# Side-chain requirements of a nanobody against a DinB-like protein

An aspartate on a largely hydrophobic helical face distinguished this site on a DinB-like domain-containing protein from Bacteroidota. All structures and binding changes described here were computed by a model assessing predicted interfaces, and none was measured.

Target: MKKVAKENLIQLSGMLQLISKEQYTQNSEILSGSSVGQHIRHILEFYLLLVSGSFSGIISYDKRQRDKQIEENPLIALETIDRLLKGIDTLDLGQTVKFEGDFTTDGSHDNFTASSVGRELAYCIEHSIHHQAIIKAGLIGLGLSALTDEDFGVAYSTIRYRKNQCAQ

Starting nanobody: DVQLQASGGGSVQAGGSLRLSCVASQNTLFNFLYGWYRQVPGSQRERVALIGYNRKAYAGSVEGRFTISRDNAKNSIYLQMNNLKPEDSAVYYCRAMGYDTYWGQGTQVTVSS

Co-folded model of the target and the binder:
């Protein structure tokens, strides 16, 4: 699972190396008024909170810092990916943790659910793929589809299915 | 193994200039980001400048004074430091970032008032 997360982060880095700061921060109707940079920041902050929360024993994605530098500068996003590649190597996937979430709109009820670092890493991977699919749609709408490859934002089960069809 | 060799540090009066160099022992084209970082004893390393494929980023404290550059033919990155201030005194480290990350050994920069 660590290898999968690291491959996911490297795939993000490929797009980030090519996208301009202007393209990265451009708001888009297809992205519901948000930017590629905001989606990238969201992906990376989930991974960052997993790494830090594994250290404290409590993982809460609601407590993101929303670091403006990550969403405004693709080079800062790339530096963050490099930090995450090391941080993921430090994880103990078997470690039990508490997941803290508030599923109310007014913040009136906090829940702690038993989880593990490995389960939360799987969640971060799927969360990334979901946001990558949104980013890909936004890039196509901006005429920038060349910034991503065929597998960007595609579930791993779908990639395996495509490979098996070529073998048939 | 890739090794990074940083050089060009030294002592200079405030307002002066230095040029730091960082040479890789072999091609690092698979790394997606290069940078310069600095550290004062007792503090964490801080970002100074980053260079990607064709884009640059700077810490606010050095923007307009420092310029990062890259020469792929020489496997080198550089930091031109102009209008140096005493607060720029630190050990400077170069870094190649990507799937494999490499640090250079530091080069001392000392700026006298």

Residues are numbered sequentially along each chain, not by an antibody scheme. The aspartate, target D82, met the nanobody's CDR3, while nearby target E79 met framework residues Y37 and R47. Every substitution was made in the nanobody, and each variant was compared with the baseline, the best design up to that point.

## 1. F32H and R95E

F32 in CDR1 lay against target S13, Q17 and L78, and R95 in CDR3 formed a salt bridge with target D82, close to K86. The pair was predicted to diminish binding sharply. No reliable pose emerged. Reversing the charge beside D82 and making the ring more polar could each have contributed.

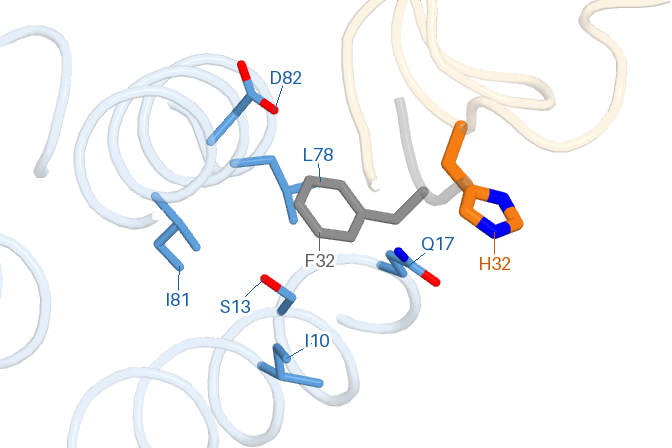
F32H near target S13, Q17 and L78, with the old side chain gray, the new one orange and target residues blue. Only one of the repeated predictions is pictured each time, with dashes for its possible hydrogen bonds; the text counts only contacts that most of the models share.

## 2. L50F and M97Y

L50 in CDR2 touched target L75 and E79, while M97 in CDR3 rested on D82. The model predicted severe damage and could not place the variant with confidence. Either rigid ring may have crowded a space suited to an aliphatic side chain.

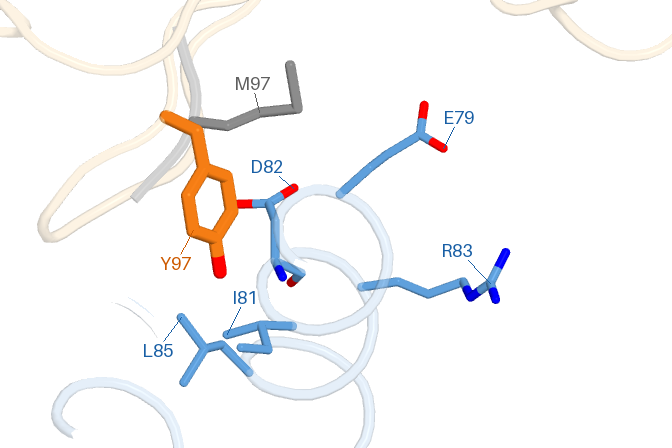
M97Y, superimposed on the earlier pose, near target E79, D82 and R83.

## 3. A57D

A57 in CDR2 only grazed target N73 and L75. Aspartate here was predicted to boost binding. It gained a hydrogen bond to the loop residue N73, probably a better use of this polar neighbour, although nanobody L50 lost contact with E79. A57D entered the baseline.

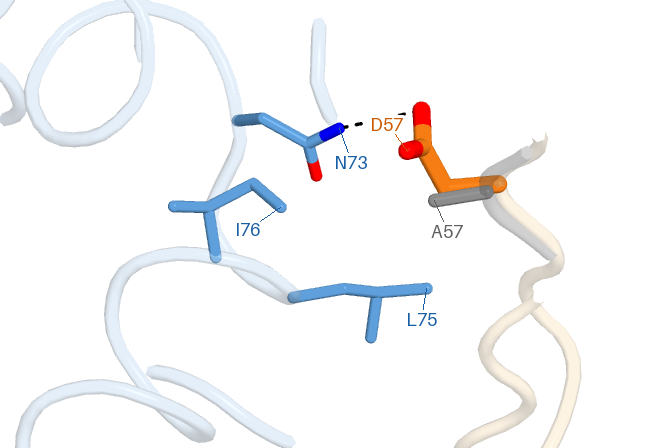
A57D beside target N73, L75 and I76.

## 4. L33I

L33 in CDR1 nestled against target L75, L78 and E79. Despite its conservative appearance, the substitution was predicted to be highly damaging. The pose became uncertain. Isoleucine matches leucine in size but branches nearer the backbone, suggesting that exact shape mattered against this helix.

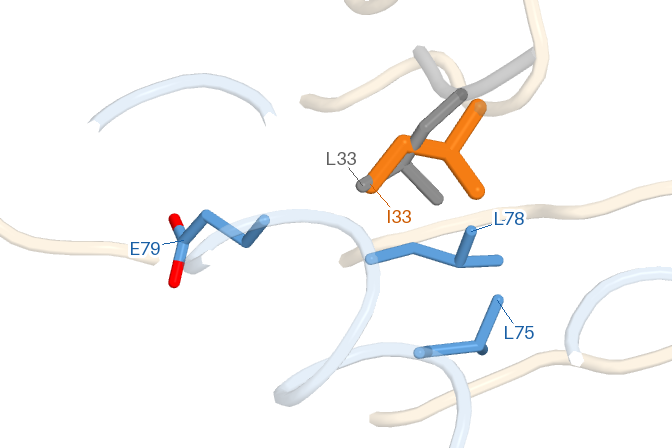
L33I facing target L75, L78 and E79.

## 5. G52I and Y99Q

G52 in CDR2 brushed target L75, and Y99 in CDR3 leaned on I10. Predicted binding fell steeply, leaving no dependable pose. Isoleucine may have lacked room, or glutamine may have covered the hydrophobic I10 poorly.

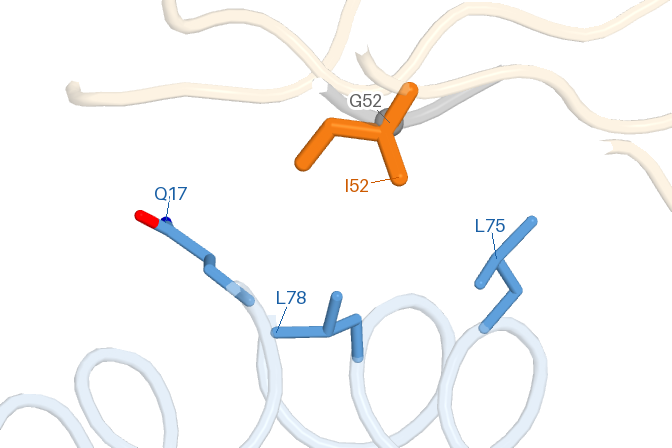
G52I near target Q17, L75 and L78.

## 6. F32H

In the baseline, F32 contacted target S13, Q17, L78 and I81. Histidine alone was predicted to diminish binding greatly. No credible pose was found, so this substitution could have accounted for the first variant's decline without R95E. A smaller, polar ring probably suited the hydrophobic patch poorly.

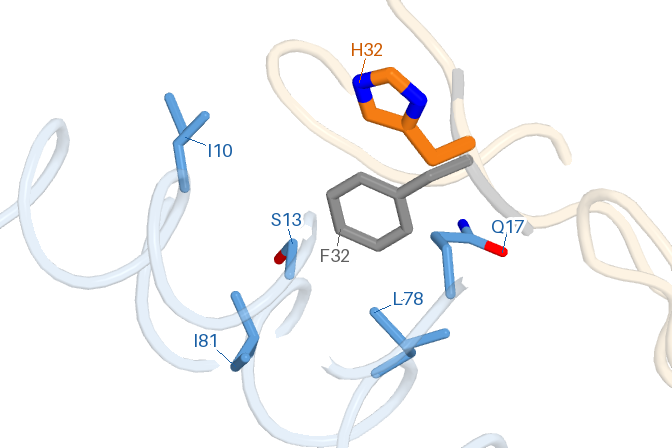
F32H among target S13, Q17, L78 and I81.

## 7. F32I and D57N

This variant replaced the same phenylalanine along with D57, the hydrogen-bond partner of target N73. The combination was predicted to be very damaging, and its placement was unresolved. Asparagine can still form hydrogen bonds, making the missing ring the likelier cause, though the effects were not separated.

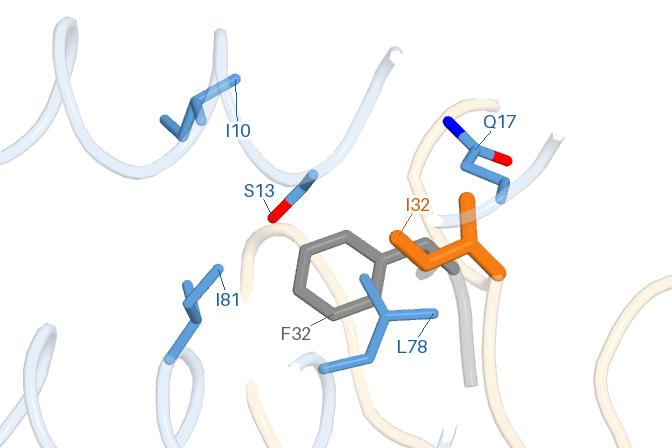
F32I near target Q17, L78 and I81.

## 8. M97L and G98S

Both CDR3 residues met target D82, M97 through packing and G98 through a backbone hydrogen bond. A large loss of binding was predicted. With no trustworthy pose, one could only infer that branching at 97 or an added side chain at 98 disturbed the loop.

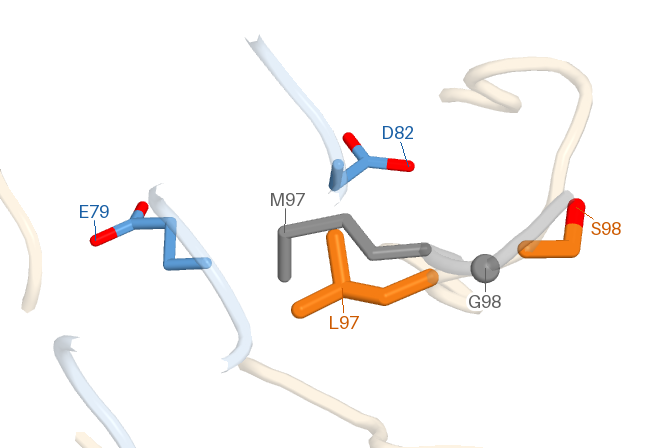
M97L and G98S beside target E79 and D82.

## 9. R95N and T101Y

In CDR3, R95 paired with the charge of target D82, to which T101 also hydrogen-bonded. Replacing both was predicted to diminish binding severely. The model settled on no pose. Asparagine could not supply the salt bridge, and tyrosine was probably too long to reproduce threonine's bond.

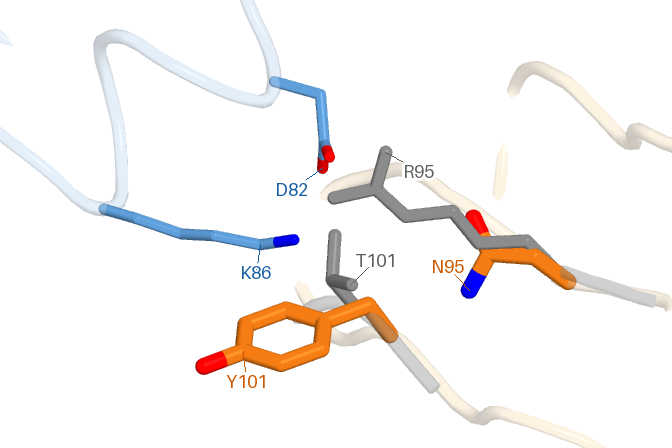
T101Y and R95N near target D82 and K86.

## 10. L33N and T101S

L33 covered target L75, L78 and E79, while T101 bonded to D82. These substitutions proved strongly damaging in the prediction, with no convincing pose. Serine kept a hydroxyl, so suspicion fell mainly on placing polar asparagine against the target's leucines.

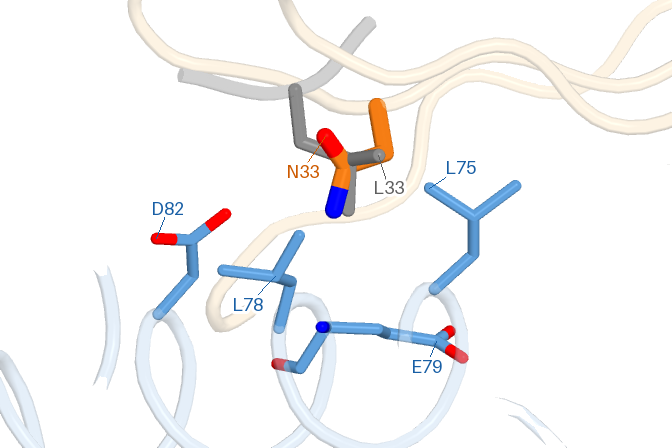
L33N near target L75, L78 and E79.

## 11. R95Q and Y99L

R95 supplied the salt bridge to target D82, and Y99 touched I10. Binding was predicted to drop markedly, and the complex could not be modelled reliably. Losing the positive charge was a plausible cause, but so was leucine's shorter reach.

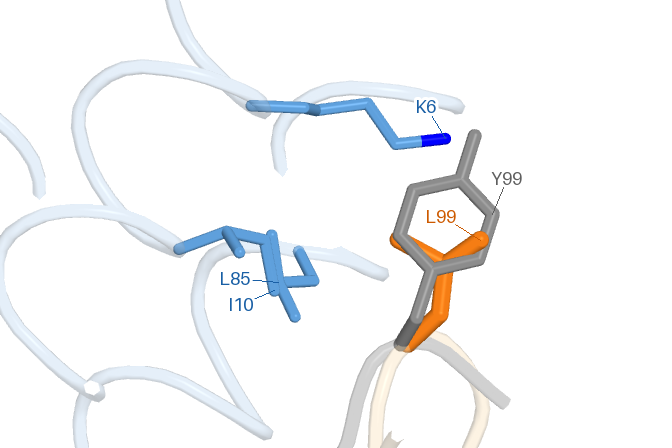
Y99L, superimposed on the earlier pose, near target K6, I10 and L85.

## 12. Y53R and R55N

In CDR2, Y53 scarcely reached target Q17, whereas R55 bonded to the I19 backbone and lay against S20 and L75. Together the substitutions were predicted to boost binding substantially. R53 packed against L18, and N55 kept the I19 bond and L75 contact, though not S20. The intervening nanobody N54 gained a hydrogen bond to the L18 backbone. CDR2 seemed to sit better where the target helix ended, and both substitutions were carried forward.

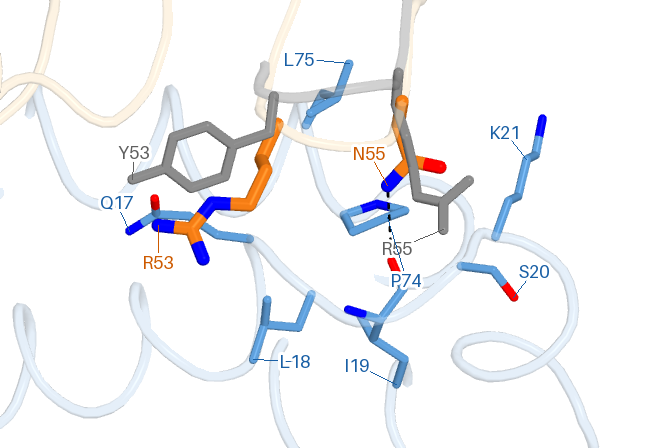
R55N and Y53R beside target L18, I19, S20 and L75.

## 13. L33M and L50F

L33 adjoined target L75, L78 and E79, and L50 also touched L75. The variant was predicted to be heavily damaging and yielded no secure pose. Both replacements were hydrophobic, again pointing to shape around L75, although neither was isolated.

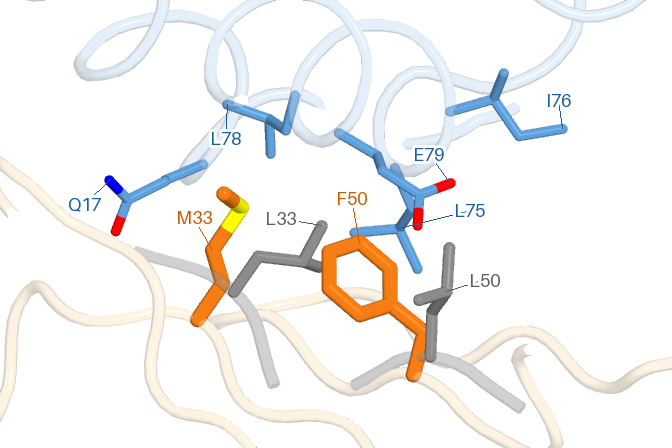
L33M and L50F around target L75, I76, L78 and E79.

## 14. F32P

F32 now spanned target S13, Q17, L78, I81, D82 and L85. Proline was predicted to diminish binding. It retained only the Q17 contact, presumably because its compact ring could not reach the hydrophobic residues beyond.

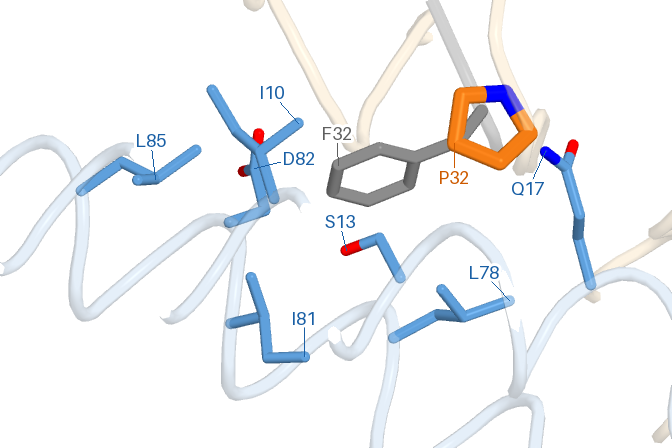
F32P near target Q17, L78, I81 and L85.

## 15. N31F and N54V

N31 in CDR1 had no consistent target partner, and N54 in CDR2 bonded to the L18 backbone. This pair was predicted to be advantageous. F31 only skimmed Q17, while V54 exchanged the hydrogen bond for packing against L18 and S20. Nanobody N55 regained S20, and G98 lost its bond to D82. Closer CDR2 packing may have outweighed the lost bonds, although a contribution from F31 could not be excluded. Both joined the baseline.

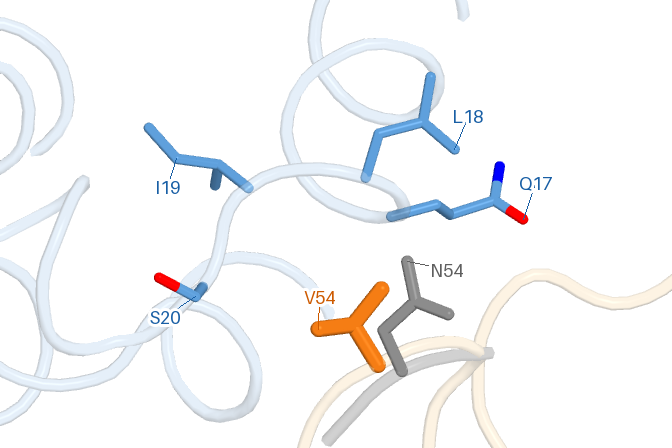
N54V beside target L18, I19 and S20.

## 16. F32K and L50M

F32 contacted target I10, S13, Q17, L78, I81, D82 and L85, while L50 rested on L75. The substitutions were predicted to diminish binding drastically. K32 hydrogen-bonded to S13 and touched Q17 but left the hydrophobic patch. M50 added an I76 contact, nanobody R95 gained a salt bridge to E79, and T101 lost its packing against K86. The gains apparently could not compensate for the missing phenyl ring.

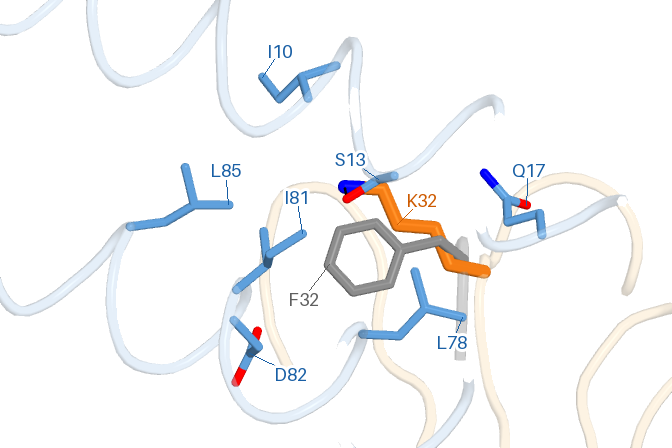
F32K near target S13, Q17, L78 and I81.

## What the target favored

Variant 15 was the best design, carrying N31F, Y53R, N54V, R55N and A57D. Its interface was modelled with confidence, and its predicted binding far exceeded that of the starting nanobody.

Final nanobody: DVQLQASGGGSVQAGGSLRLSCVASQNTLFFFLYGWYRQVPGSQRERVALIGRVNKDYAGSVEGRFTISRDNAKNSIYLQMNNLKPEDSAVYYCRAMGYDTYWGQGTQVTVSS

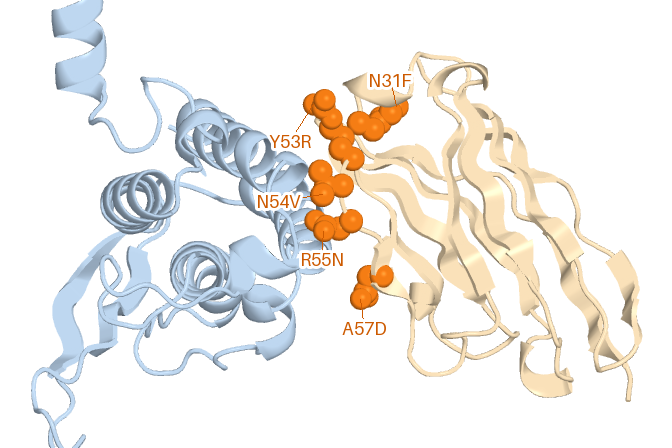
The final complex, with the target pale blue, the nanobody pale orange and side chains differing from the start as orange spheres.

The predictions favored a hydrophobic centre with polar partners around it. Nanobody position 32 called for phenylalanine, whose broad ring covered target I10, L78, I81 and L85. Leucine suited position 33 against L75 and L78, where even isoleucine was unfavorable. Target E79 was served by a hydrogen bond from Y37 and a salt bridge from R47, neither of which was varied. D82 was met by a positive charge at 95 and a small hydroxyl side chain at 101. The case for keeping these last residues, along with L50, G52, M97, G98 and Y99, rested on paired substitutions and was less certain.

The predicted gains centred on CDR2, at the edge of the site. There the model favored aspartate at 57 for target N73, asparagine at 55 for the I19 and K21 backbone, and valine at 54 against L18 and S20, in company with R53 and F31. The predictions argued against smaller or polar residues at 32, reshaping the leucines that met L75, and removing the charge opposite D82.